Changes to a minibinder against a Pseudoalteromonas ankyrin repeat protein

The starting design is a 63-residue minibinder that rests its first two helices against an ankyrin repeat domain-containing protein from an unclassified Pseudoalteromonas. Every structure and outcome here comes from computation, and none from an assay.

Target, possibly one domain of the full protein: MFEFSNRDVVKAINKGNAIFLERCFLNGLSFENTTETEQWNLLHQATIFIGKIADEQLIKLLLSKGVNVNAVDVYGNAPIHYAIRNNDFTTVKLFAQAGANLDIYNNEGINPLHQSLLLIPESVDLISFLVKSGAYISESAFALSNAMGNKNVIDILEGRA

Starting design: MKKKISKEEALEILKEFIKRGYSVREAIRVLIFNYGDEENVEGLKEFLEELLKDPKKVEELLK

Structure prediction before any mutation:
């Protein structure tokens, strides 16, 4: 009989083991599974590992199983906030393609575009993608970009790039 | 990443996370998720949990 623990699921996500994770889904893992304290669903868990980007095939599997790309955790973060914090452009694109809401504000008042402006160094390609995808550019995002002084970013936000 | 980290390395990661818009509590929970479970230095999880009890201590340690 195939059995698995929550720890086994986290390990599979961390290592990008989509085959094992698919077996977990076939054997009772719910696409609605979350951690108790943080309310991190499987997409949150896939994007929150420190110092690495998520495995592309694993993200596609989670999305295909119906894991909610727009779920928010107790901090108000959707999975896209964490993907952006890791500068994980491939995952951000996959989330956008899957219908991620690019305007979710977390509990600190930070939406996805604002989150991308906090990257150091800033990722011009990621910021450009978010703007071209219709992400809302708040007054605080304009102010932050001007304070940071990156002309390429400023031009993107002001429509000159 | 599942490598072992020291308490000093954990504090440097916490400092970076705060710059990226994490709250102190959120950053500590993320660190515990990543490093508090298995192959890490003895006492790291307990150290991080102690920081959750006293946010002022976090500010002092990041100076």
């Amino acid at each position: 009989m195939f059995e698995f623990s929550n720890r086994d699921v986290v390990k599979a996500i961390n290592k990008g083991n989509a085959i094992f994770l698919e077996r977990c889904f076939l054997n009772g893992l719910s696409f609605e599974n979350t951690t108790e304290t943080e309310q991190w669903n499987l997409l949150h868990q896939a994007t929150i590992f420190i110092g690495k980007i998520a495995d592309e095939q694993l993200i596609k599997l989670l999305l295909s199983k119906g894991v909610n790309v727009n779920a928010v955790d107790v901090y108000g973060n959707a999975p896209i906030h964490y993907a952006i914090r890791n500068n994980d452009f491939t995952t951000v694109k996959l989330f956008a393609q899957a219908g991620a809401n690019l305007d979710i504000y977390n509990n600190e008042g930070i939406n996805p575009l604002h989150q991308s402006l906090l990257l150091i160094p800033e990722s011009v390609d990621l910021i450009s993608f978010l703007v071209k995808s219709g992400a809302y550019i708040s007054e605080s995002a304009f102010a932050l970009s001007n304070a940071m002084g990156n002309k390429n970013v400023i031009d993107i936000l002001e429509g000159r790039a | 990443m599942k490598k072992k980290i020291s308490k000093e390395e954990a504090l440097e990661i916490l400092k970076e996370f705060i710059k990226r818009g994490y709250s102190v509590r959120e950053a500590i929970r993320v660190l515990i998720f990543n490093y508090g479970d298995e192959e890490n230095v003895e006492g790291l999880k307990e150290f991080l949990e102690e920081l959750l009890k006293d946010p002022k201590k976090v500010e002092e340690l990041l100076k």

On the binder's second helix, V30 and F33 meet a largely nonpolar target patch around W40 and I48, while N34 hydrogen bonds to the backbone beside it. Binder E26 faces a polar site around target R85. From the first helix, I13 and F17 lean on target I50, and R20 reaches target R85 and Q115. Each design is compared with the reference, the best so far, which begins as this starting design.

E26A+D37K is predicted to bind worse. In the reference, binder E26 lies against target Y75, hydrogen bonds to N77 and Y82, and forms a salt bridge with R85, while binder D37 pairs with target R7. Alanine cannot make those polar bonds, and lysine brings a like charge toward R7. The design has no reliable placement, and either change could be responsible.

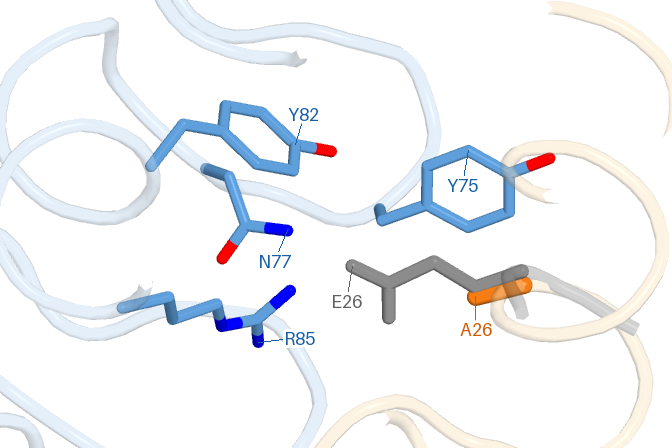
E26A overlaid on the reference pose near target Y75, N77, Y82 and R85, with the old side chain gray, the new one orange and target residues blue. In every panel, a dashed line is a polar contact in that particular model; a bond that most other predictions lack is treated as absent in the text.

L51M ranks about level with the reference and is not kept. Neither leucine nor methionine at this third-helix position makes lasting contact with the target, which fits the unchanged result.

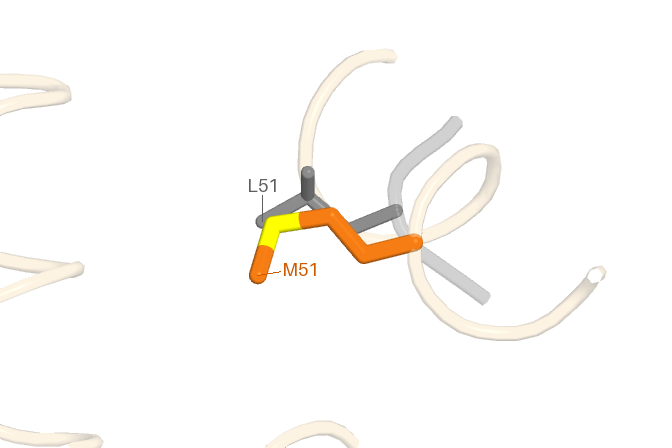
L51M, with no target residue near enough to draw.

Y22Q+E26Q is predicted to diminish binding. Binder Y22, in the loop between the first two helices, rests against target R85, the partner of E26. The glutamines remove both an aromatic ring and a negative charge from around that arginine. Either loss might explain why the binding mode becomes uncertain.

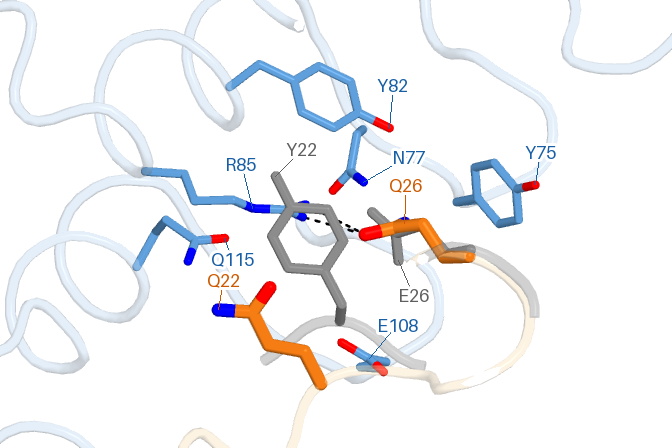
Y22Q+E26Q with target Y75, N77, Y82, R85, E108 and Q115.

R20L ranks lower than the reference. Binder R20 hydrogen bonds to the backbone of target R85 and, through its own backbone, to Q115. Leucine has no side-chain donor, which may matter in this sequence, but the design is not placed firmly enough to show what it does instead.

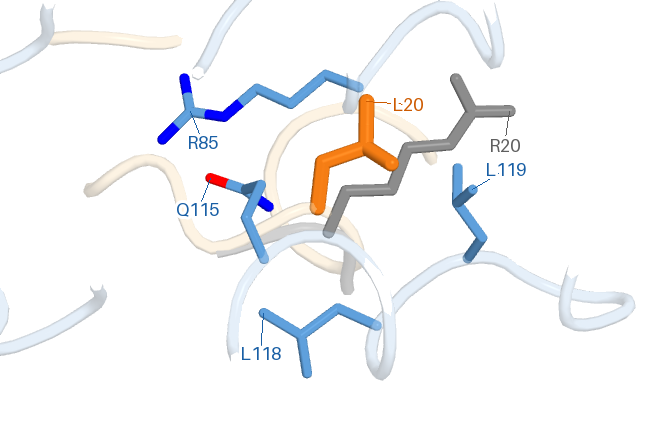
R20L overlaid on the reference pose near target R85, Q115, L118 and L119.

F17M+K19R is predicted to boost binding and becomes the reference. Methionine keeps the phenylalanine's nonpolar contact with target I50, using a more flexible side chain. Binder K19 only grazes target L118, and R19 finds no lasting partner, while binder Y35 loses its contact with I50. These contacts do not explain the gain, and neither change can be credited alone.

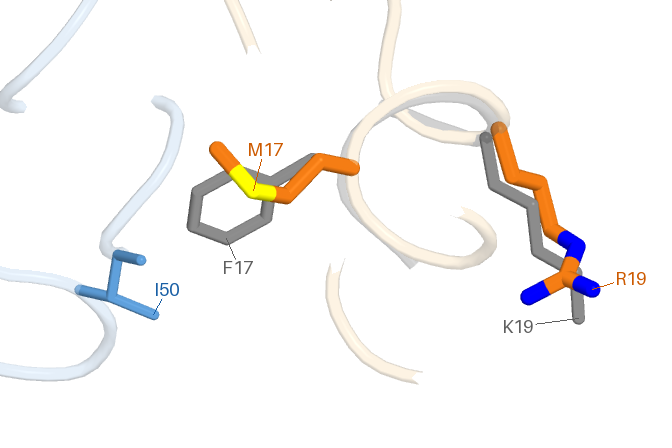
F17M+K19R with target I50.

With R29M+F33S, the design is predicted to bind much worse. In the reference, binder R29 lies along target E38 and Y75, and F33 nestles among target V10, W40, Q45, I48 and F49. Serine would leave that pocket mostly empty, and methionine removes a positive charge beside E38. No dependable complex emerges, and the two effects cannot be separated.

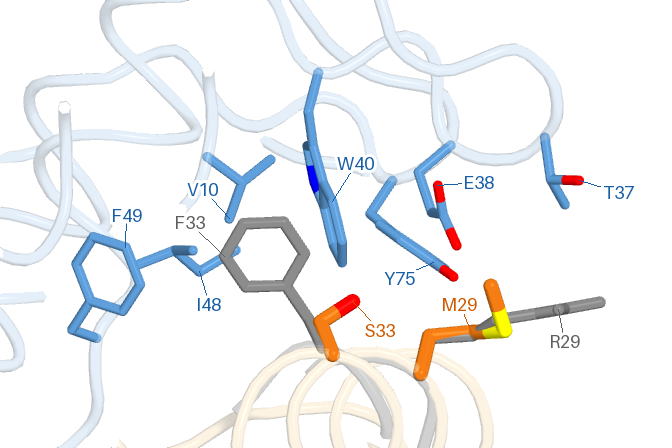
R29M+F33S overlaid on the reference pose near target V10, T37, E38, W40, I48, F49 and Y75.

R29L alone also ranks far lower, again without a trustworthy placement. Leucine is shorter than arginine and uncharged, so the likely loss is a long, positive side chain that can lie along target Y75 and complement the acidic E38.

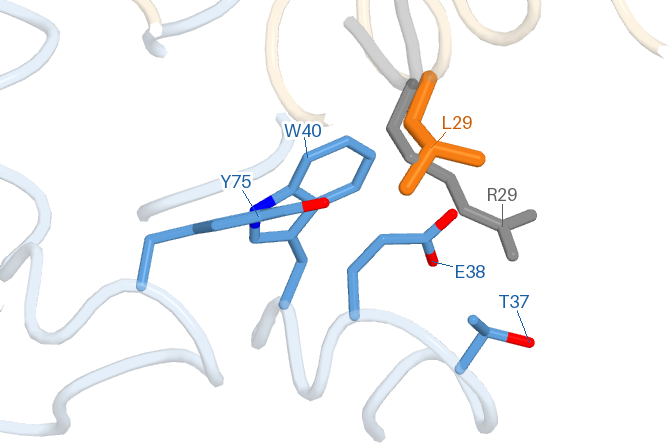
R29L with target T37, E38, W40 and Y75.

G21N+R25I leaves predicted binding about the same, and the reference stays. In the binder's loop, N21 goes beyond glycine's glancing contacts, bonding to target R85 through its backbone, hydrogen bonding to Q115 and touching L118. Binder position 25 only brushes target Y75 as either residue. Elsewhere, binder E39 gains a salt bridge to target R7, but binder R20 loses its bond to Q115 and N34 its bond to I50. Such gains and losses may cancel.

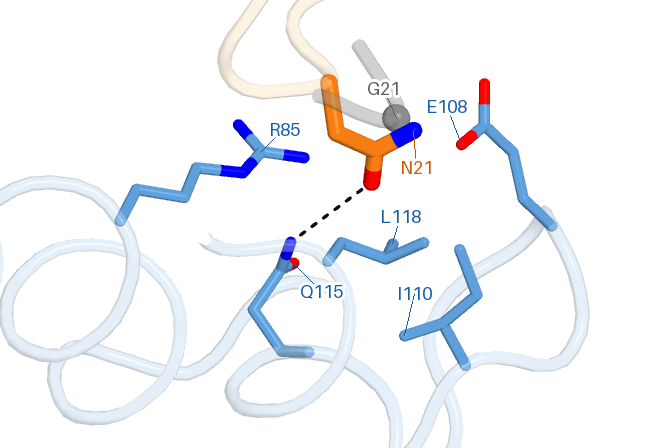
G21N with target R85, E108, I110, Q115 and L118.

E26K+L31T is predicted to diminish binding sharply, and the binder's position becomes unclear. Lysine puts a positive charge where glutamate pairs with target R85, and threonine shrinks the nonpolar side chain that binder L31 sets against target I50. Charge repulsion is a plausible cause, though it is not isolated here.

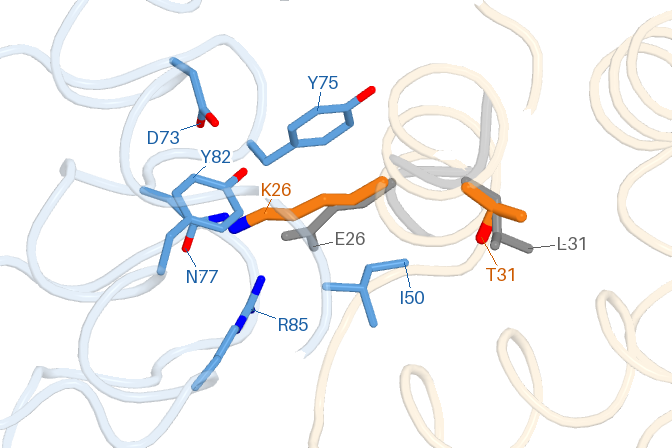
E26K+L31T overlaid on the reference pose near target I50, D73, Y75, N77, Y82 and R85.

N34S is predicted to bind worse. Binder N34 hydrogen bonds to the backbone of target I48 and I50 and fits against F49 and I50. Serine only skims these residues, and binder R29 also loses contact with target E38. Although still polar, serine appears too short to replace the amide.

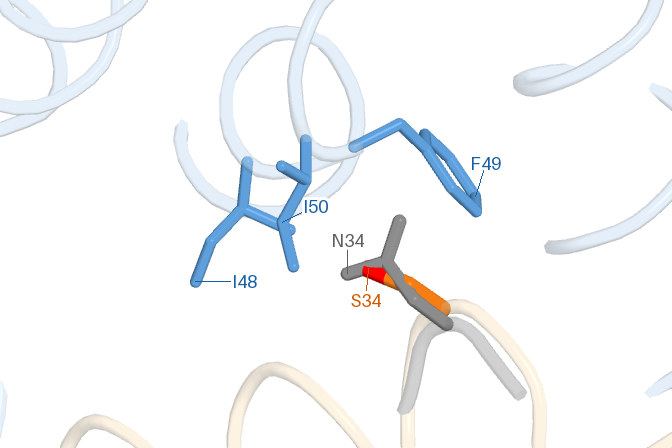
N34S with target I48, F49 and I50.

R20L+Y22L ranks far below the reference. Both binder positions engage target R85, so the pair removes a hydrogen bond to its backbone along with the ring that rests against it. The resulting arrangement is too uncertain to assign each change its share.

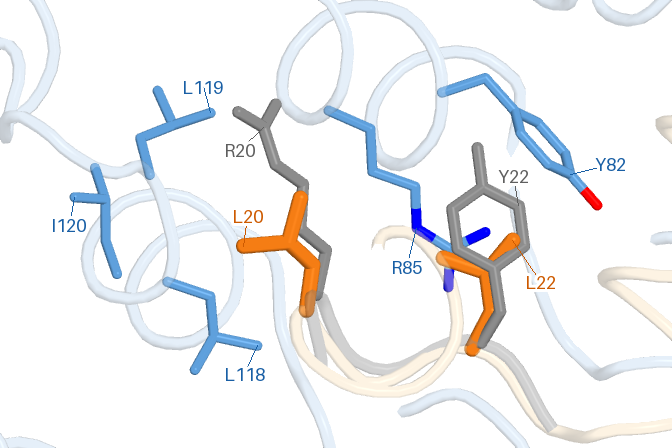
R20L+Y22L overlaid on the reference pose near target Y82, R85, L118, L119 and I120.

For E26D+F33L, predicted binding is much worse, with no convincing fit. Both changes are conservative, but aspartate has less reach toward target N77, Y82 and R85, and leucine offers less surface to the pocket at target W40. Size may matter at either site or both.

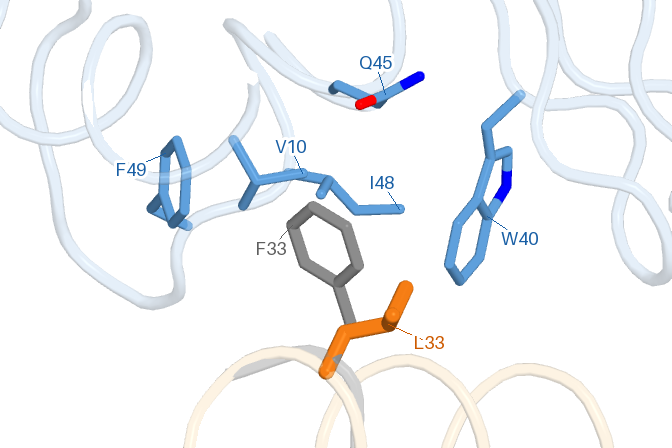
F33L overlaid on the reference pose near target V10, W40, Q45, I48 and F49.

M1I+I13L ranks higher and is carried forward as the reference. At the binder's N-terminus, isoleucine settles against target K52, which methionine hardly reaches. In the first helix, L13 makes less contact with target I50 than I13 does. The new terminal contact could help, but neither change is tested alone.

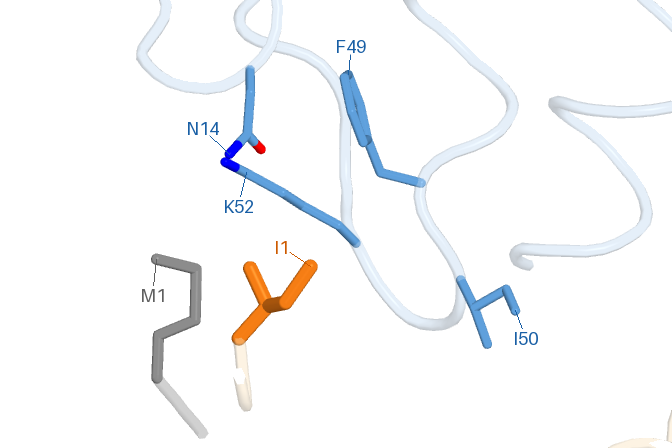
M1I with target N14, F49, I50 and K52.

E26T is predicted to diminish binding greatly and leaves the docking unresolved. This design isolates binder position 26. Threonine is short and neutral, so it probably can neither pair with target R85 nor span the hydrogen bonds to N77 and Y82.

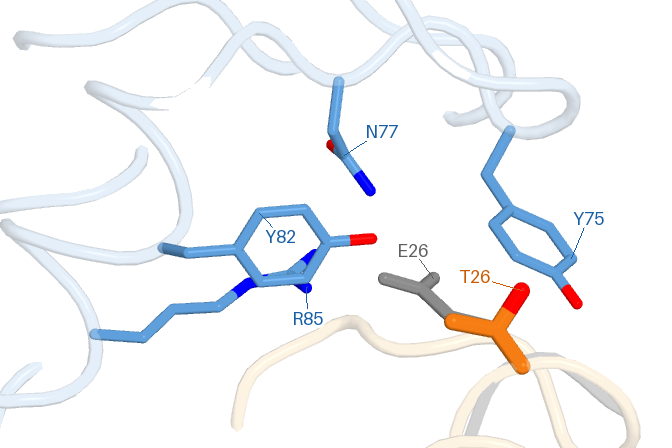
E26T overlaid on the reference pose near target Y75, N77, Y82 and R85.

R20L, made on the current reference, is predicted to bind better and becomes the new reference. Binder L20 gives up the bond to the backbone of target R85, keeps its own backbone bond to Q115, and lies against target L118 and L119, a natural match for a nonpolar side chain. Binder R19 also gains a hydrogen bond to the backbone of L118. The same change ranks lower on the starting design, so its value depends on the surrounding sequence. The intervening changes at binder positions 1, 13, 17 and 19 may let the first helix settle differently, though which of them matters is unknown.

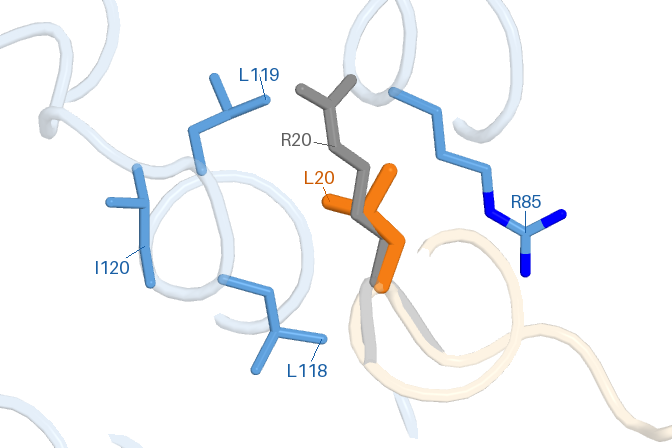
R20L with target R85, L118, L119 and I120.

L20N+E26Q ranks far lower and has no well-defined place on the target. Asparagine sets a polar group by target L118 and L119, while glutamine keeps glutamate's length but loses the charge that pairs with R85. Both could contribute.

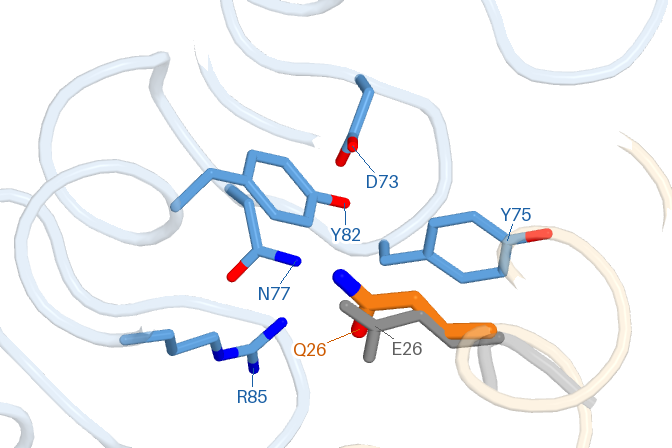
E26Q overlaid on the reference pose near target D73, Y75, N77, Y82 and R85.

L20F+E26K is predicted to bind far worse, with the complex again uncertain. Phenylalanine is nonpolar but bulkier beside target L118 and L119, and lysine reverses the charge facing R85. Since every design that replaces binder E26 ranks lower, this result says little about phenylalanine itself.

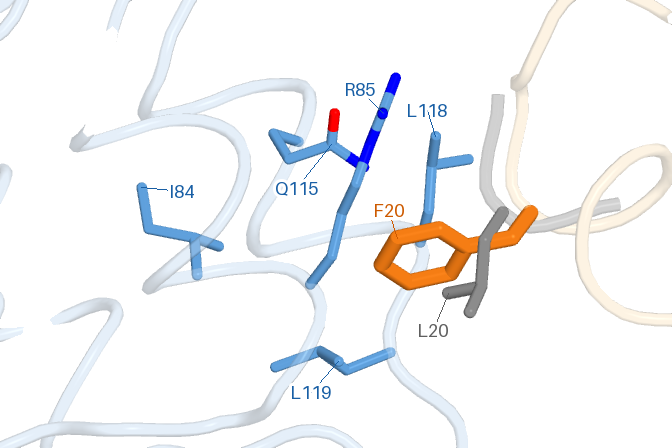
L20F overlaid on the reference pose near target I84, R85, Q115, L118 and L119.

N34W is predicted to diminish binding severely, and no credible placement remains. Tryptophan is probably too large to repeat asparagine's bonds to the backbone of target I48 and I50. Together with N34S, this suggests a site that needs a polar group at a particular reach.

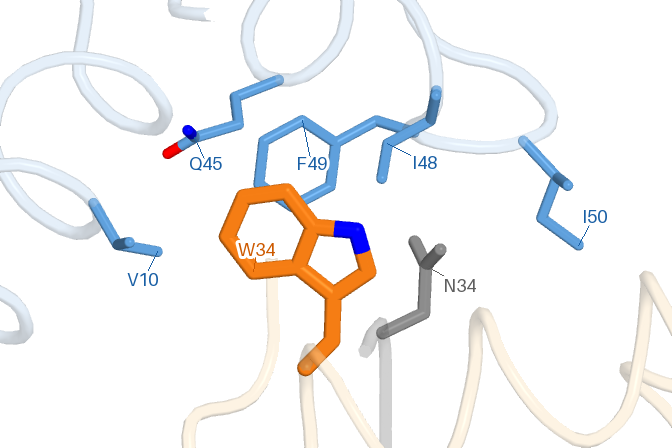
N34W with target V10, Q45, I48, F49 and I50.

The best design overall carries M1I+I13L+F17M+K19R+R20L. It ranks far higher than the start, and its interface is predicted with confidence.

Final design: IKKKISKEEALELLKEMIRLGYSVREAIRVLIFNYGDEENVEGLKEFLEELLKDPKKVEELLK

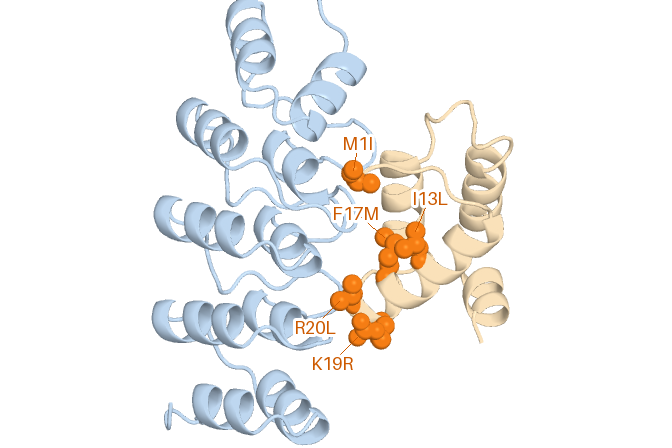
The final complex, with the target pale blue, the binder pale orange and side chains that differ from the start as orange spheres.

The predictions favor keeping the binder's second helix as the core of the interface. They favor glutamate at 26 for target N77, Y82 and R85, arginine at 29, which forms a salt bridge with target E38 in the final design, and asparagine at 34 for the backbone of target I48 and I50. Binder V30 and F33 cover the nonpolar patch at target W40, and Y22 rests against target R85, though none of these is tested alone.

The predicted gains come from the first helix and N-terminus. In the final sequence, binder M17 meets target I50, R19 reaches the backbone of L118 and touches I120, and L20 lies against L118 and L119, with leucine favored only alongside the earlier changes. The predictions argue against shortening, neutralizing or reversing the charge at binder 26, putting nonpolar residues at 29, shrinking 33, and replacing the amide at 34 with a much smaller or larger group.